# Side-chain substitutions in a minibinder against thioredoxin

The starting design is a 65-residue minibinder with two helices, and the model cannot say with confidence how it sits on its target, a thioredoxin from Chloroflexota. Every structure and binding effect described here is computed, not measured.

Target sequence: MSELLSLNDSTFEKTVLQSAQPALIEFGAVWCAPCKRQEPILVELSKTWSDQCQFFKVDVDESTNLTMQFQVMSVPTMVLIVDGQEVERFTGLQNREKLVEKVEPYLS

Starting binder sequence: SEEDEEREDYLFRQLILKARYILMLLREAERFDISFEEFKRKHRKILRAFEELAREYERVKRRRR

Modelled complex:
Amino acid sequence: MSELLSLNDSTFEKTVLQSAQPALIEFGAVWCAPCKRQEPILVELSKTWSDQCQFFKVDVDESTNLTMQFQVMSVPTMVLIVDGQEVERFTGLQNREKLVEKVEPYLS
Amino acid sequence: SEEDEEREDYLFRQLILKARYILMLLREAERFDISFEEFKRKHRKILRAFEELAREYERVKRRRR
Repeated sequence: MSELLSLNDSTFEKTVLQSAQPALIEFGAVWCAPCKRQEPILVELSKTWSDQCQFFKVDVDESTNLTMQFQVMSVPTMVLIVDGQEVERFTGLQNREKLVEKVEPYLS
Repeated sequence: SEEDEEREDYLFRQLILKARYILMLLREAERFDISFEEFKRKHRKILRAFEELAREYERVKRRRR
């Protein structure tokens, strides 16, 4: 069972755009070894910020429309959405400190 | 080695992901009658990134011999 909720083209608007909470979305793939290293960090943060930020994953091979909409050209790529708008983007593997530094200011 | 095989597959799949994005850009250029020369200028960064990734893929493939 994945600890990050899966997101696809059909659920994006309702779960992310209509939510009052910030959302951190990881674009990844099953073939992406750095993604496998990124996910434990995101899972830990999802528990730390459980009522302040939603965490999702998107498989770029399964959800091509979202991948194109966000102009994702490599994996992993993480995108922070606040009030329906992209406010931060992270390309490649990111350590915990960098994610906390950039994301925490948007949390209530 | 297994590490080289994993790296080769990873690089190839990253190339595929970039190619999907470049294809979308080409179709957009066709829709708006953007010349290929203008397309190359507008998207020089992604085209260069694709070329660099392809070279890394070839280096890894060569090491597996």

Each candidate is made from the parent, meaning the best design so far, and compared with it. Substitutions are always in the binder, and target residues are identified as such.

## Candidate 1: Y10W

Y10, in helix 1, has no dependable contacts in the starting design. What Y10W does in the prediction is reduce binding. The larger ring drops tyrosine's hydroxyl, but with the complex still unsettled, no contact explains the loss. Y10 stays.

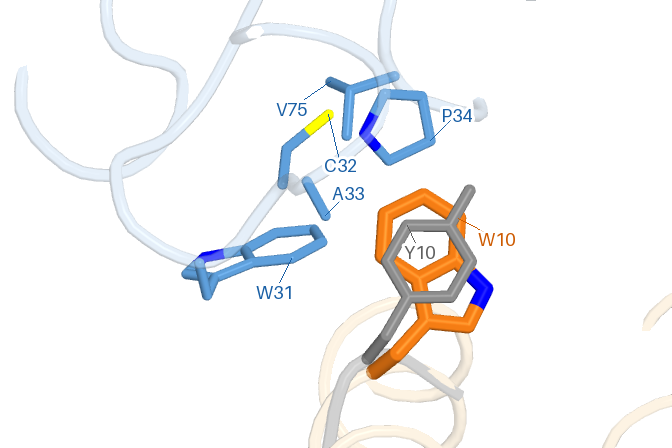
Y10W beside target W31, C32, A33, P34 and V75, with the old side chain gray, the new one orange and target residues blue. Throughout, dashed lines are the polar contacts of just the one model drawn; the text follows the consensus of the predictions, so the two can differ.

## Candidate 2: R13K and Y21M

Neither helix 1 residue has a known partner yet. R13K keeps a positive charge, while Y21M swaps a ring for a flexible hydrophobic chain. In silico, the pair should leave affinity about the same. No reliable binding mode appears, and the parent stands.

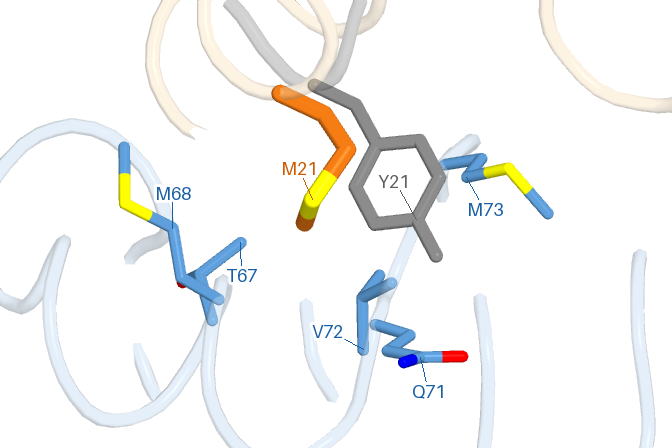
Y21M with target T67, M68, Q71, V72 and M73.

## Candidate 3: R20K

R20 is another helix 1 residue without assignable contacts. Carrying R20K, the binder forms a predicted interaction that roughly matches the parent's. The exchange preserves charge and leaves the placement uncertain, and it is not kept.

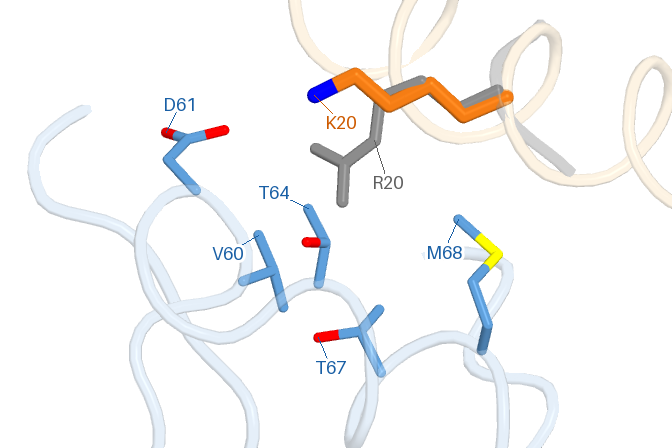
R20K with target V60, D61, T64, T67 and M68.

## Candidate 4: L17Q and R20D

These positions lie a turn apart on helix 1, with no established partners. One turns polar and the other reverses charge. The computed binding verdict is that the pair worsens it. Without a trustworthy complex, neither can be singled out, and both are dropped.

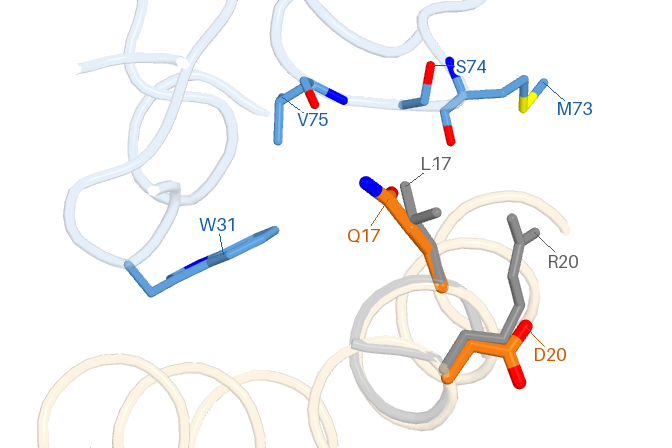
L17Q and R20D with target W31, M73, S74 and V75, the old binder laid onto the new pose.

## Candidate 5: K18A and I46K

K18 in helix 1 and I46 in helix 2 have no defined contacts in the parent. What the two substitutions do together is boost predicted binding, and this candidate becomes the parent.

The binder now has a definite position, with A18 and K46 both against target M73. Along helix 1, binder Y10, R13 and Q14 meet target W31, and binder L17 lies on target V60 and M73 to V75. Alanine may make room for the methionine, while lysine offers it a long hydrocarbon stem. Since they arrive together, the credit cannot be divided.

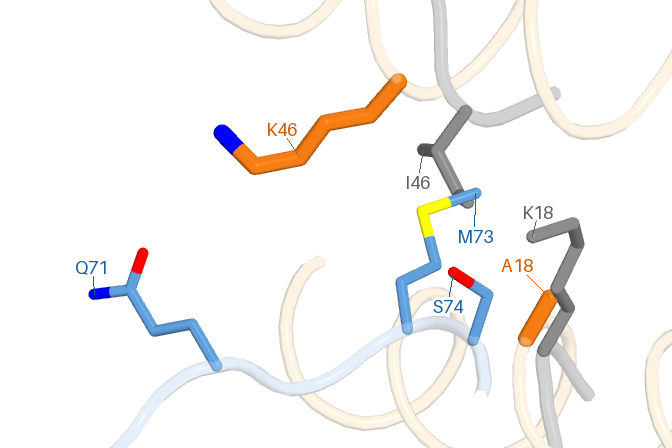
K18A and I46K with target Q71, M73 and S74.

## Candidate 6: A18M

Binder A18 rests against target M73. In silico, A18M should not appreciably alter affinity. Methionine touches the same residue, and elsewhere binder R20 gains a salt bridge to target D61, with no net benefit. Position 18 apparently accepts a longer, flexible chain, so small size alone is not the rule. The parent keeps alanine.

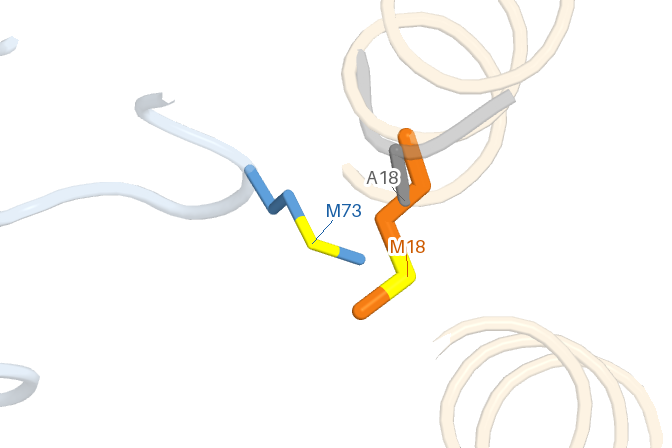
A18M beside target M73.

## Candidate 7: Q14W and L17F

Binder Q14 touches target W31, S74 and V75 and hydrogen-bonds to the V75 backbone. Binder L17 covers target V60, M73, S74 and V75. Carrying both aromatic replacements, the binder forms a far weaker predicted interaction than the parent.

The model no longer places it reliably. Large rings may crowd this strip, and tryptophan cannot reproduce the amide's bonding geometry, but either change could be responsible. Neither is kept.

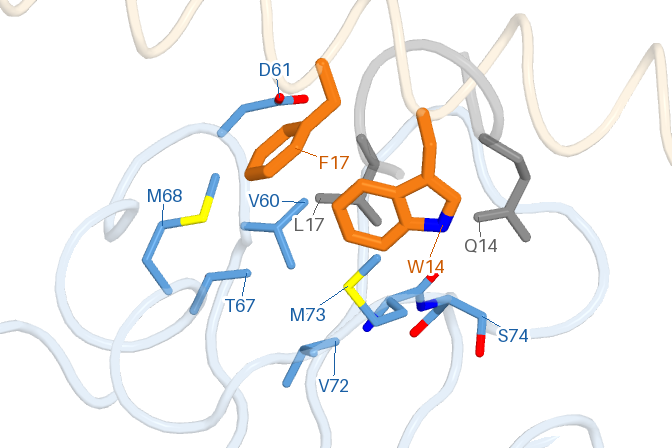
Q14W and L17F with target V60, D61, T67, M68, V72, M73 and S74.

## Candidate 8: R13L and Q14L

Binder R13 lies against target W31, and neighboring Q14 bonds to the target's V75 backbone. The computed verdict on making both leucine is much worsened binding, so the parent stands. The defined pose disappears. Leucine can neither make that hydrogen bond nor present a cation to a tryptophan ring, and either loss could matter.

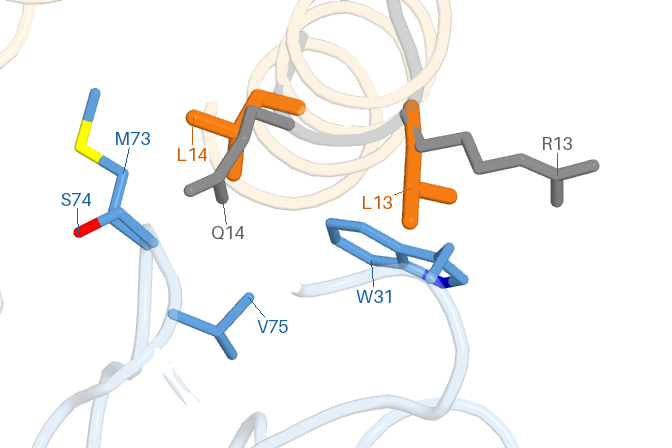
Q14L and R13L with target W31, M73, S74 and V75, the variant laid onto the earlier design's pose.

## Candidate 9: R13E and A18V

In the parent, R13 meets target W31 and A18 meets target M73. What R13E and A18V do is reduce predicted binding, and both are discarded. No dependable contacts remain. A negative charge may suit the tryptophan poorly, or branched valine may fit the helix less well than alanine or methionine.

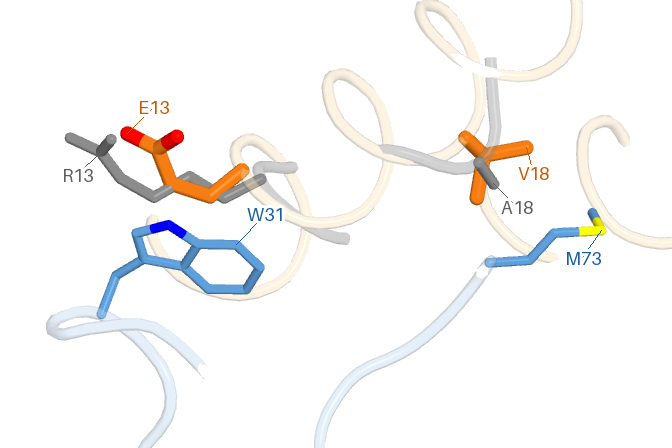
R13E and A18V with target W31 and M73.

## Candidate 10: R13I and K46F

Binder R13 contacts target W31, and binder K46 contacts target M73. Both become hydrophobic here. In silico, the pair should lower affinity sharply, and the parent is retained. Phenylalanine is often a good neighbor for methionine, but the binder's position becomes uncertain, and this candidate alone cannot show which change is costly.

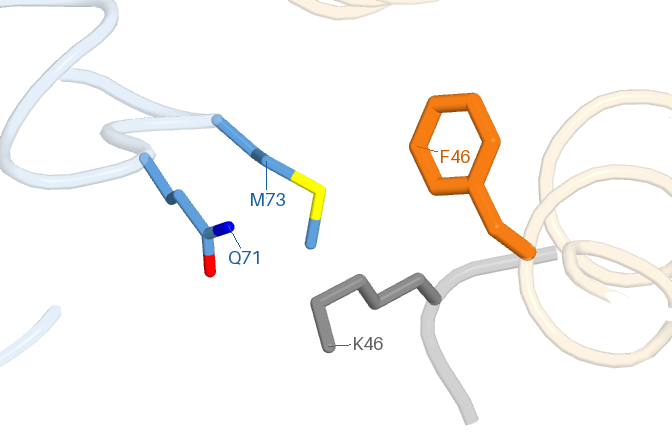
K46F with target Q71 and M73.

## Candidate 11: R13I

Here only the arginine lying on target W31 is replaced. Carrying R13I, the binder forms a predicted interaction far weaker than the parent's, and R13 stays.

This substitution suffices to unsettle the complex, so candidate 10 says little about phenylalanine at 46. A long, positive side chain can lie across an indole ring and attract its electrons, which short, branched isoleucine cannot. That inference also fits the leucine and glutamate candidates.

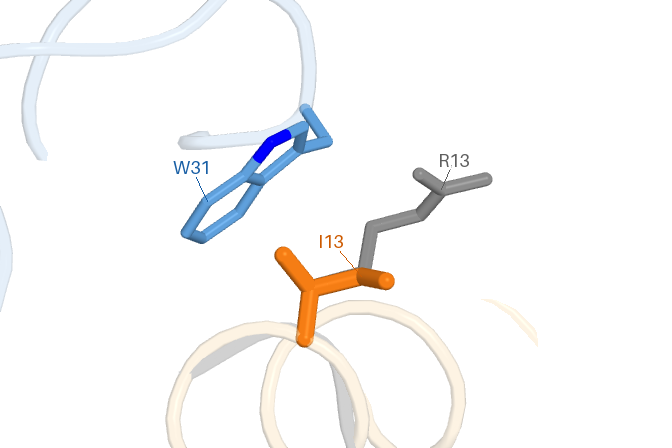
R13I beside target W31, the variant laid onto the earlier design's pose.

## Candidate 12: Y10I and L17M

Binder Y10 sits against target W31, C32 and P34 and hydrogen-bonds to the target's V75 backbone. Binder L17 occupies the patch around target V60 and M73. The modelled verdict on Y10I with L17M is worsened binding, and neither is kept.

The pose becomes unreliable. Isoleucine lacks the hydroxyl, as tryptophan did in candidate 1, which suggests that the bond matters. Methionine at 17 may also contribute.

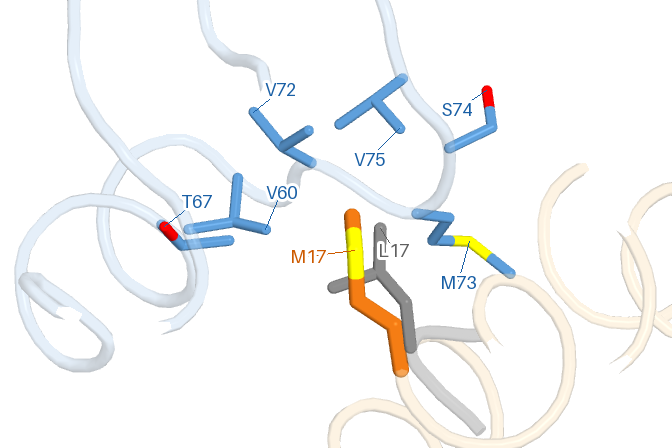
L17M with target V60, T67, V72, M73, S74 and V75.

## Candidate 13: Y21V

Binder Y21 hydrogen-bonds to target Q71 and lies against Q71 and M73. What Y21V does is boost predicted binding greatly, making this the new parent.

Valine keeps touching both residues and adds target M68. Binder K46 now contacts and hydrogen-bonds to target Q71, while binder R20 loses a hydrogen bond to the target's V60 backbone. A compact hydrophobic group probably nests better between the methionines and gives the lysine access to Q71. Methionine at 21 showed no such gain, but it came with R13K in a binder with no settled position.

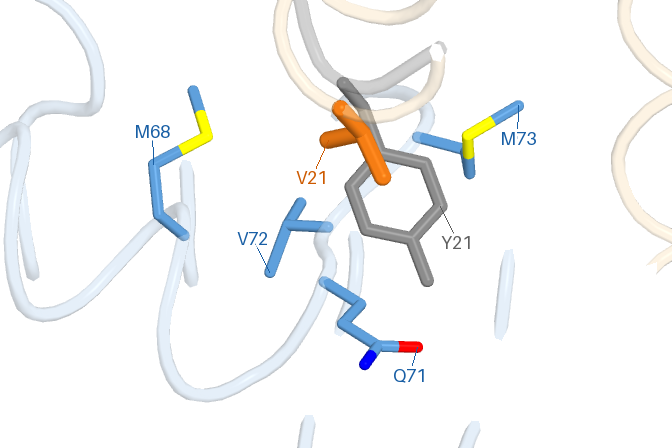
Y21V with target M68, Q71, V72 and M73.

## Candidate 14: K46L

Binder K46 now hydrogen-bonds to target Q71 and touches both Q71 and M73. In silico, K46L should lower affinity a great deal. Leucine retains the M73 contact but loses Q71 altogether, so lysine's reach and polar tip probably supply what hydrophobic packing alone cannot. K46 stays.

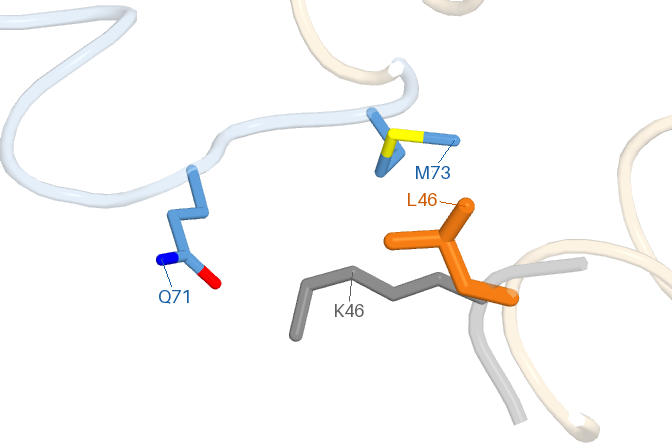
K46L with target Q71 and M73.

## Candidate 15: Q14W and A18K

Binder Q14 touches target W31 and S74 and bonds to the V75 backbone, while binder A18 meets target M73. Carrying Q14W and A18K, the binder forms a much weaker predicted interaction than the parent, and both are dropped.

No firm pose survives. Tryptophan at 14 appeared in candidate 7, and lysine at 18 in the unplaced starting design, so both are suspect, though neither is isolated.

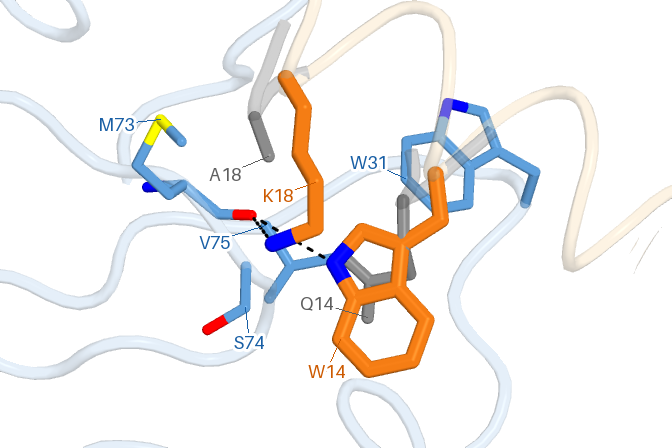
Q14W and A18K with target W31, M73, S74 and V75.

## Candidate 16: R13K and M24V

Binder R13 rests on target W31, and binder M24, farther along helix 1, on target M68. The computed verdict on the pair is roughly steady binding, so the parent is unchanged.

Both new residues keep those partners. Lysine's acceptability supports the idea that position 13 needs length and positive charge, while 24 seems content with a smaller hydrophobic group.

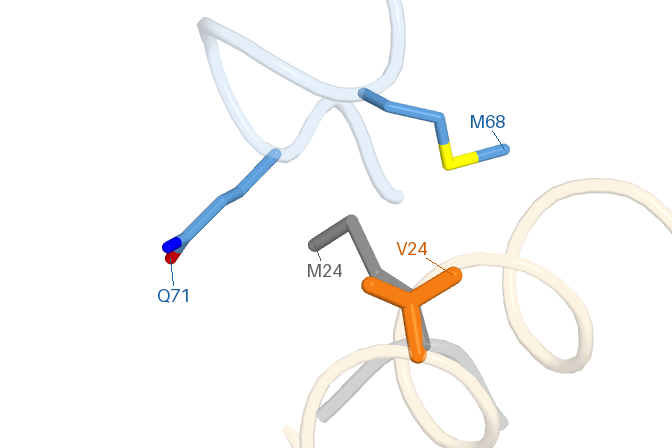
M24V with target M68 and Q71.

## Candidate 17: Q14N and R20K

Binder Q14 contacts target W31 and S74 and bonds to the V75 backbone. Binder R20 touches target M68 and forms a salt bridge with target D61. What these conservative substitutions do is boost predicted binding, and both are carried forward.

N14 preserves glutamine's contacts and hydrogen bond. K20 keeps M68 but gives up the salt bridge, and binder L17 gains target V72. The shorter amide may let the helix settle closer. R20K alone was neutral only in the unplaced starting design, so neither substitution can claim the gain.

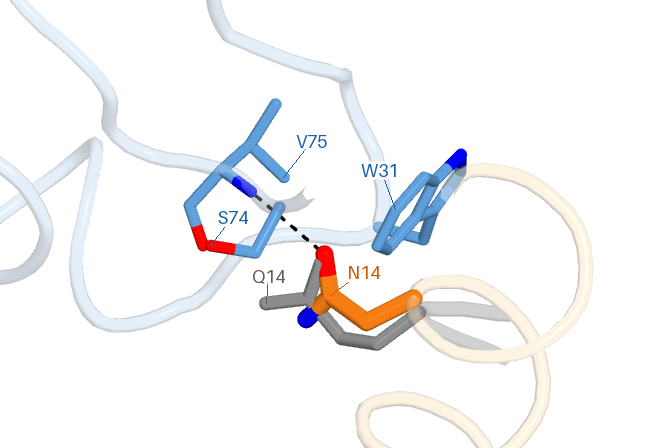
Q14N with target W31, S74 and V75.

## Candidate 18: N14K and K46I

Binder N14 hydrogen-bonds to the target's V75 backbone, and binder K46 to target Q71. In silico, replacing them with lysine and isoleucine should lower affinity steeply, and the parent stands. The binder loses its defined position. Removing the amide and the lysine tip probably disturbs both polar anchors, though their shares are unknown.

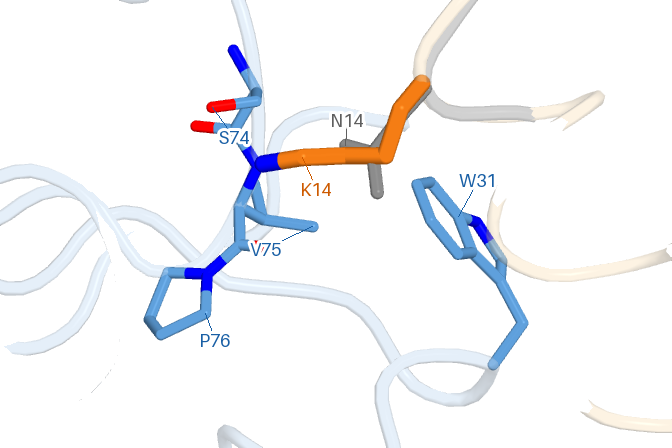
N14K with target W31, S74, V75 and P76, the variant laid onto the earlier design's pose.

## Candidate 19: K46L

In the parent bearing N14 and K20, binder K46 still bonds to target Q71 and touches M73. Carrying K46L, the binder forms a weaker predicted interaction than this parent. As in candidate 14, leucine holds only M73. The penalty is less severe here, but it again points to the Q71 contact, and lysine is retained.

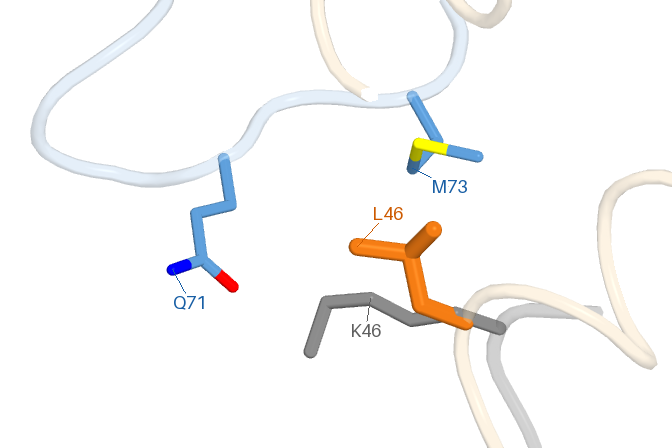
K46L with target Q71 and M73.

## The final design

The best design overall is candidate 17, which carries Q14N, K18A, R20K, Y21V and I46K. It has a confidently modelled interface and is predicted to bind far better than the starting design.

Final binder sequence: SEEDEEREDYLFRNLILAAKVILMLLREAERFDISFEEFKRKHRKKLRAFEELAREYERVKRRRR

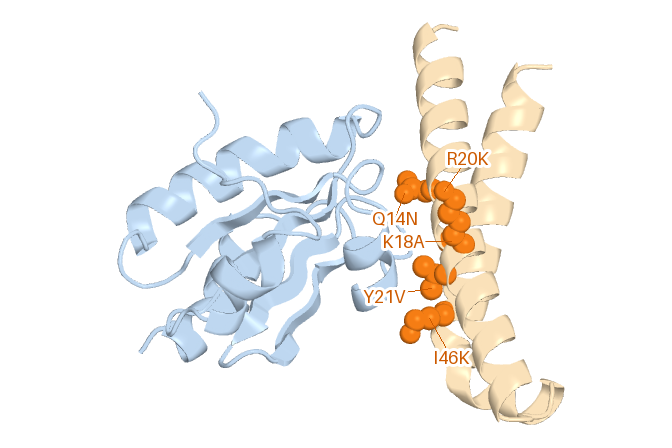
The final complex, with the target pale blue, the binder pale orange and side chains that differ from the start as orange spheres.

## What this target wants from a binder

The predictions favor one helix laid from target W31 across the V72 to V75 loop to M68, with a second helix reaching Q71. Near target W31, they favor tyrosine at binder position 10, arginine or lysine at 13, and an amide at 14, with asparagine in the best design. Positions 10 and 14 both hydrogen-bond to the target's V75 backbone.

Around target M68 and M73, they favor modestly sized hydrophobic groups: leucine at 17, alanine or methionine at 18, valine at 21, and methionine or valine at 24, with binder I22 also touching M73. Lysine serves at 20 without a salt bridge, and lysine at 46 links target M73 to Q71.

The clearest things to avoid are isoleucine at 13, tyrosine at 21 and leucine at 46, along with tryptophan at 10, tested only before the binder had a settled pose. Replacing the amide at 14 with another kind of group, or changing L17, also fares poorly in the predictions, though only ever in combination with other substitutions.